# Fitting a minibinder to the omega subunit of RNA polymerase

Let's begin with a phenylalanine, an aromatic ring set between an arginine and a glutamate on a helix. It belongs to our target, the omega subunit of bacterial DNA-directed RNA polymerase. Against it we compare variants of a 91-residue minibinder. Every structure and every binding outcome here is a computational prediction, with nothing measured.

Here is the target: MARVTVEDCLENVDNRFELVMVASKRARQLATGGEDAKVPLEGDKVTVVALREIAENLINAKNVDQQKRPLHEF

And here is the starting binder: PSAEDRFLQILIEAEDPRRLIRLLEAGARRVTREMRANPGESTPAIIDRVIRRLERRYPGSPEARRVVELFRDPEFQRDFRATFDRLVAAQ

Computed backbone of the complex, before any changes:
Amino acid sequence: MARVTVEDCLENVDNRFELVMVASKRARQLATGGEDAKVPLEGDKVTVVALREIAENLINAKNVDQQKRPLHEF
Amino acid sequence: PSAEDRFLQILIEAEDPRRLIRLLEAGARRVTREMRANPGESTPAIIDRVIRRLERRYPGSPEARRVVELFRDPEFQRDFRATFDRLVAAQ
């Protein structure tokens, strides 16, 4: 599926390292169940959902930490 | 597909995304610590050392192989170093 490209994401993050790290952090937020996705899921894995959010500039290096979920007791 | 699309494919095709993410973050933290501790050491040498540690600690892990593949990419290594240098310069 050619829904998301590196070029689309790189408009919204500084480089490929930052892309991977922002996407990784966001995907973890989605996978732990505390965060709502900002785009339709469409049956995509959380890593793909995170990449789509970055491509639309709904998630970026500046705001990804502001999405943190309260961890349960551990 | 370009080399950049290959980066996305590692994330898109992950069989166990949670494990991939944990290993990516742990590897990146380790590289950062090594860069701070060894300011004269080259980026490829630092990353190669971290890669070998990942391979020893997680033998046969598909996720570890994908992280290793990503960390071996010269463009990824340059971007990692550039980001590290930028953050150090800001302090």

That ring is target Phe17, and the binder's fifth helix lies against it. Helix 2 follows the target from Val20 to Ala31, while helix 1 reaches target Val6, Thr47 and Leu51. Each mutant is made from, and judged against, the best design so far, which we'll call the incumbent.

## 1. E75D

We start in helix 5 with E75D, which is predicted to leave binding about the same. Binder Glu75 forms a salt bridge with target Arg16. The shorter aspartate still touches that arginine but loses the bridge, suggesting that this pairing is dispensable. Glu75 stays.

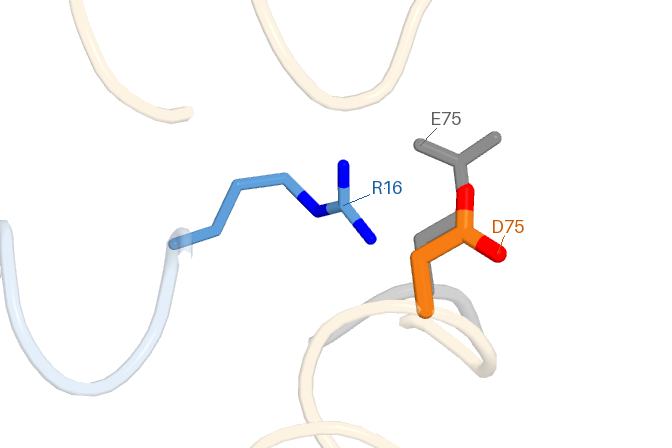
E75D beside target Arg16, with the old side chain in gray, the new one in orange and the target in blue. Dashes in these pictures mark polar contacts in a single prediction; the description keeps to bonds found in a majority of the models.

## 2. R18L

R18L, in helix 2, is predicted to boost binding, and the mutant becomes the incumbent. The arginine touches target Ala31, whereas leucine reaches Thr32 as well. Both target residues offer methyl groups, which plausibly suit a nonpolar neighbor better than a charged one.

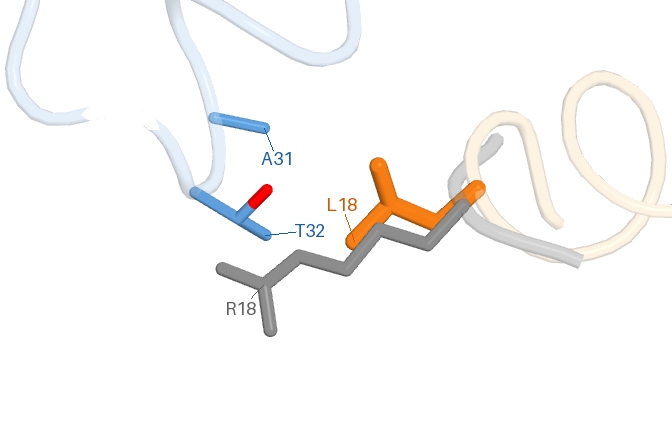
R18L with target Ala31 and Thr32.

## 3. S61D

With S61D, predicted binding hardly moves. Neither serine nor aspartate makes a lasting contact with the target from this binder loop, so the new charge has no obvious partner. We keep the serine.

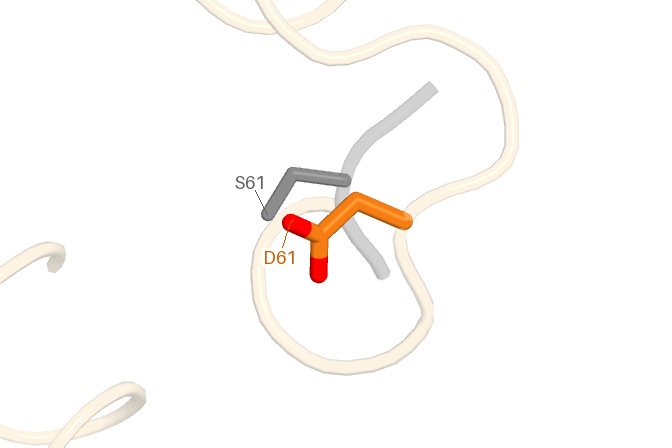
S61D, with no target residue near enough to draw.

## 4. I21A

Back in helix 2, I21A is predicted to boost binding, and we carry it forward. Isoleucine touches target Ser24, Ala27, Arg28 and Thr47; alanine keeps only Ser24 and Arg28. But look at the rest of the binder: Leu11 now reaches target Val20, Pro17 reaches target Thr47, and Leu18 reaches target Arg28. A smaller side chain may let the surrounding surfaces settle together.

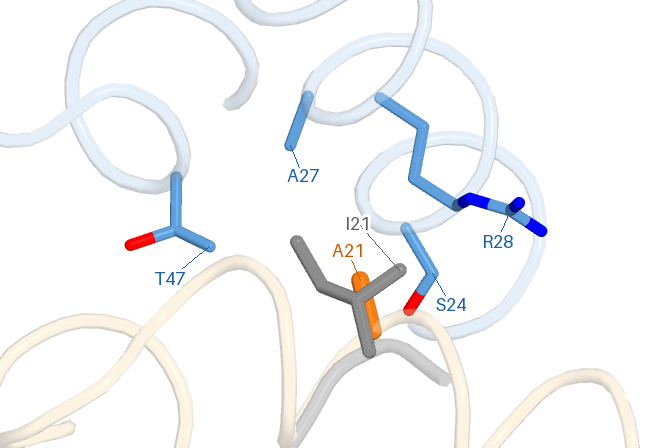
I21A among target Ser24, Ala27, Arg28 and Thr47.

## 5. E25K

The charge reversal E25K is predicted to diminish binding sharply. Binder Glu25 lies along target Met21, Ser24 and Lys25, hydrogen-bonds to that lysine's backbone and forms a salt bridge with target Arg28. Its replacement merely grazes target Met21. This basic stretch of the target probably repels another positive charge, and the incumbent keeps its glutamate.

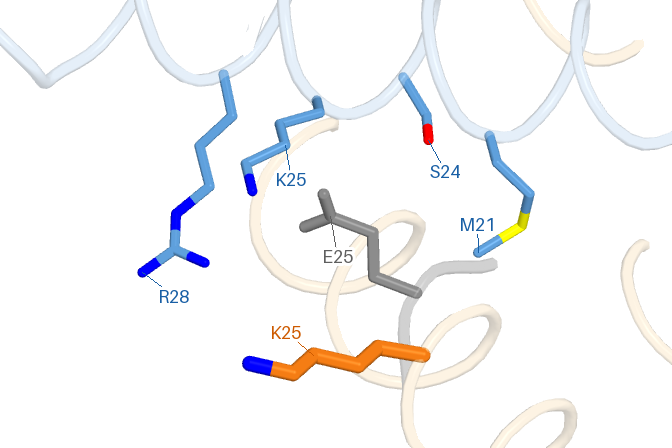
E25K facing target Met21, Ser24, Lys25 and Arg28.

## 6. L18A

Next comes L18A, a mutation predicted to diminish binding. Binder Leu18 rests against target Arg28, Ala31 and Thr32, and alanine only brushes them. A lone methyl group seems too short to cover this patch, so leucine remains.

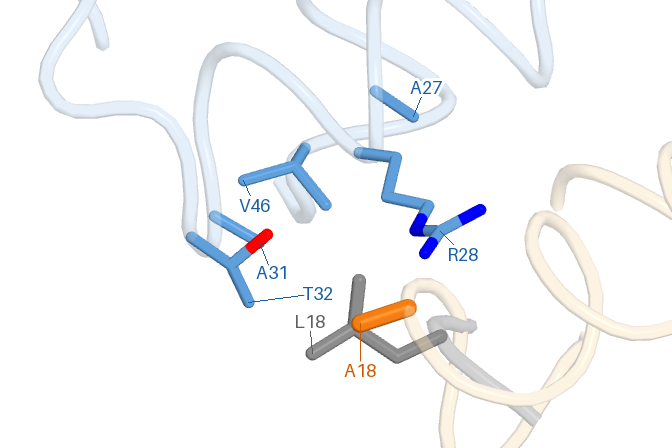
L18A near target Ala27, Arg28, Ala31, Thr32 and Val46.

## 7. L24I

For L24I, the prediction is a boost in binding, giving us a new incumbent. From helix 2, leucine touches target Val20. Isoleucine adds target Met21 and Ser24, although binder Leu11 loses touch with Val20. The two side chains are isomers, so the gain presumably comes from shape, with a branch nearer the backbone fitting the target helix better.

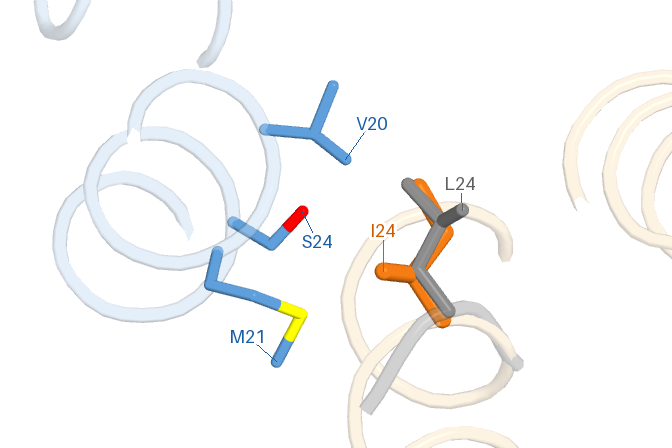
L24I against target Val20, Met21 and Ser24.

## 8. A21H

A21H is predicted to diminish binding. Locally it looks attractive: histidine keeps alanine's contacts, reaches target Ala27 and Thr47, and hydrogen-bonds to target Ser24 and Thr47. Yet binder Leu11 loses its hold on target Thr47 and Leu51, including a backbone hydrogen bond to Thr47. As with isoleucine, bulk here appears to cost contacts elsewhere. Alanine stays.

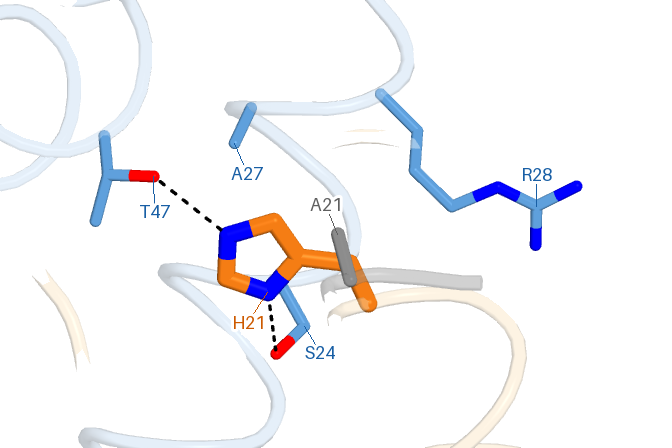
A21H among target Ser24, Ala27, Arg28 and Thr47.

## 9. L18I

L18I leaves predicted binding essentially unchanged, and we retain leucine. Isoleucine holds on to target Ala31 but gives up Arg28. Set beside arginine and alanine, this suggests that the position favors a sizable nonpolar side chain, with some freedom in its branching.

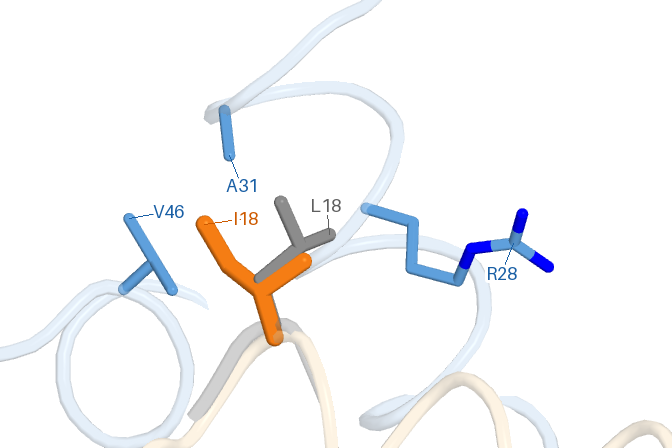
L18I with target Arg28, Ala31 and Val46.

## 10. F80V

In helix 5, F80V is predicted to diminish binding greatly, so the incumbent stands. Both side chains touch target Phe17, but valine offers much less surface and no aromatic ring. Binder Asp79 also loses contact with that phenylalanine. The likely lesson is that target Phe17 needs a broad partner, and simply touching it is not enough.

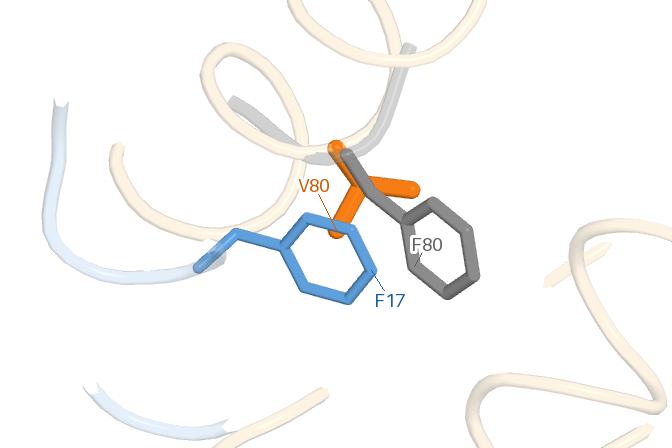
F80V beside target Phe17.

## 11. F7P

Over in helix 1, F7P is predicted to boost binding, and this mutant takes over as incumbent. Phenylalanine leans on target Arg16, while proline only skims Arg16 and Val20. Binder Leu11 regains target Val20 and binder Glu25 settles against target Arg28, though binder Glu4 loses its salt bridge to target Arg16. Proline can be tolerated near the start of a helix and might adjust how this one sits, but the contacts don't clearly explain the gain.

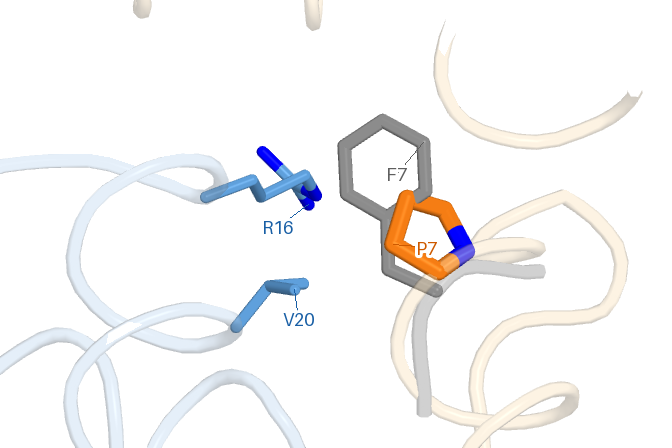
F7P near target Arg16 and Val20.

## 12. R86H

Binding is predicted to hold steady with R86H. Binder Arg86, in helix 5, forms salt bridges with target Asp14 and Glu18, and histidine makes no consistent contact at all. Perhaps water competes so well for these charges that pairing them yields little. Arg86 remains.

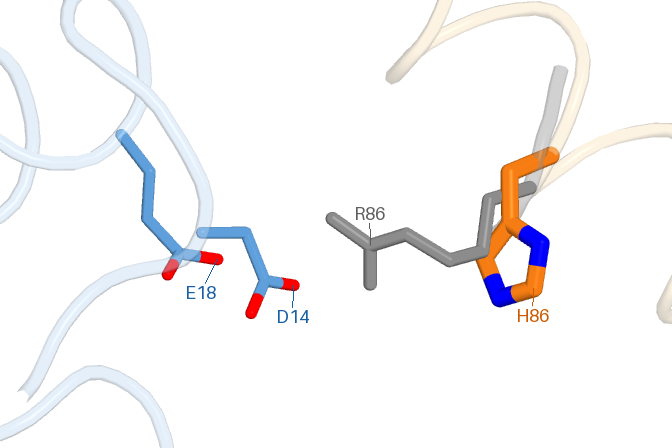
R86H with target Asp14 and Glu18.

## 13. R22V

R22V makes no appreciable difference to predicted binding. Binder Arg22, in helix 2, has only glancing contact with target Arg28 and Thr32. Valine sits against Arg28, but this apparently adds little, and the mutation is not kept.

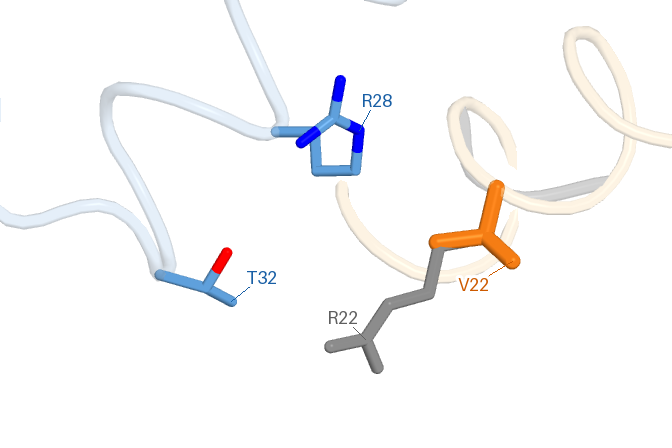
R22V near target Arg28 and Thr32.

## 14. R22K

At the same position, R22K is also predicted to be neutral for binding. Lysine touches target Arg28 more firmly than the arginine does, while binder Glu25 loses some contact with it. With positive and nonpolar side chains faring alike, the position seems permissive. We stay with arginine.

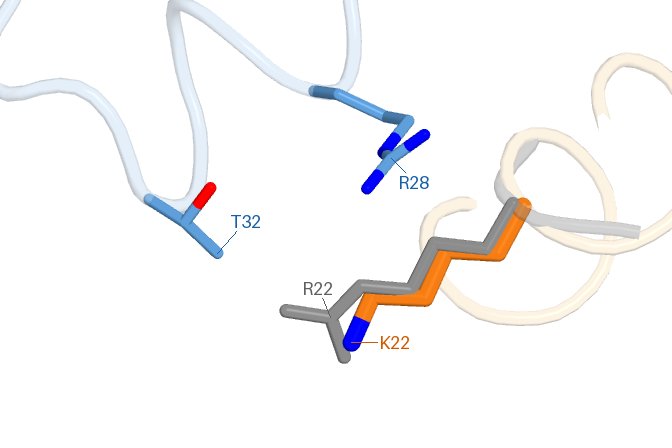
R22K near target Arg28 and Thr32.

## 15. A14M

A14M, in the loop between helices 1 and 2, is predicted to diminish binding severely. Methionine preserves alanine's backbone hydrogen bond to target Lys45. However, binder Ile12 loses its own backbone bond to that lysine, and binder Ile24 parts from target Ser24. The longer side chain may push the loop out of position, and we keep alanine.

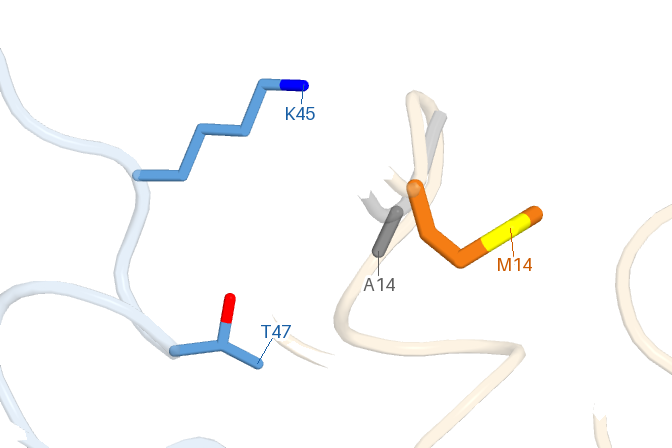
A14M beside target Lys45 and Thr47.

## 16. L87Q

With L87Q, in helix 5, predicted binding stays level. Binder Leu87 touches Phe74, the target's terminal residue, and the polar glutamate lets that contact go. Chain ends are often mobile, which could explain why the loss matters so little. The incumbent is unchanged.

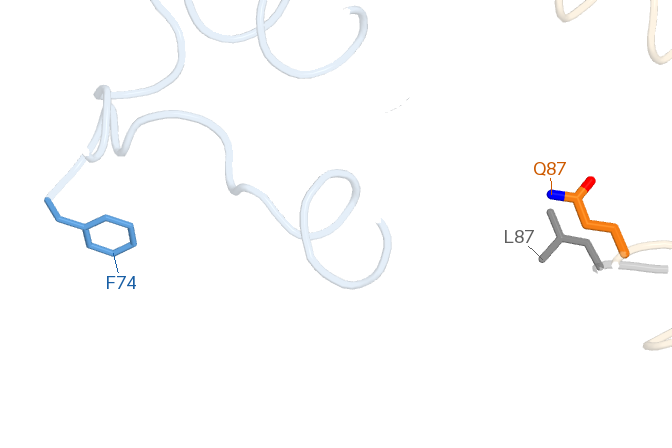
L87Q with target Phe74.

## 17. L87I

L87I is predicted neither to boost nor to diminish binding, so leucine stays. Isoleucine is nonpolar, yet it too loses target Phe74. Two chemically different replacements thus suggest that this contact is optional.

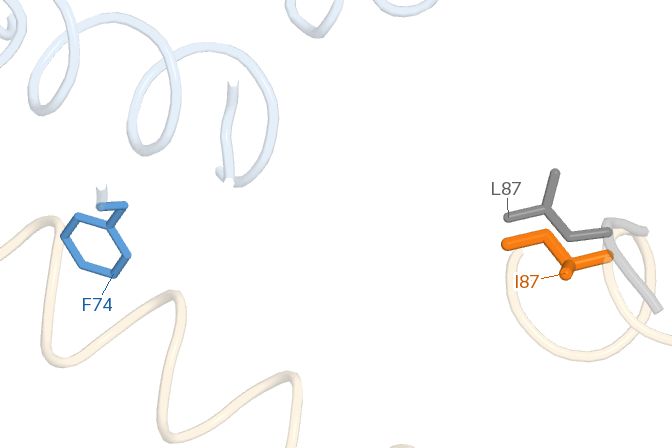
L87I with target Phe74.

## What this target wants

The best design of the series carries F7P, R18L, I21A and L24I, and is predicted to bind far better than the start, with a confidently modelled interface.

Here is its sequence: PSAEDRPLQILIEAEDPLRLARLIEAGARRVTREMRANPGESTPAIIDRVIRRLERRYPGSPEARRVVELFRDPEFQRDFRATFDRLVAAQ

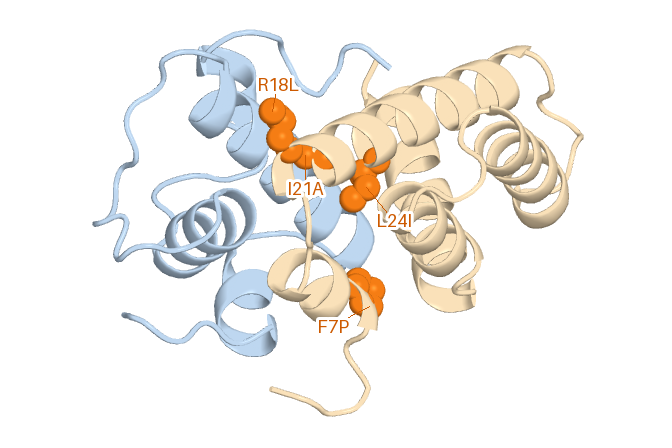
The final complex, with the target in pale blue, the binder in pale orange and the side chains that differ from the start as orange spheres.

So let's return to target Phe17. The predictions favor a large aromatic partner for it at binder position 80, with Phe76, Asp79 and Thr83 gathered alongside. On the binder's helix 2, they favor leucine or isoleucine at 18, a small alanine at 21, isoleucine at 24, and glutamate at 25 to meet target Arg28.

Nearer the binder's amino terminus, they prefer proline to phenylalanine at 7, and alanine at 14, where the loop backbone bonds to target Lys45. Binder Leu8, Leu11 and Ile12 supply nonpolar contacts, though no mutant tests them. Binder positions 22, 61, 75, 86 and 87 tolerate the replacements tried.

What should we avoid in the binder? The predictions argue against bulk at 14 or 21, a small side chain at 18 or 80, and a positive charge at 18 or, especially, 25.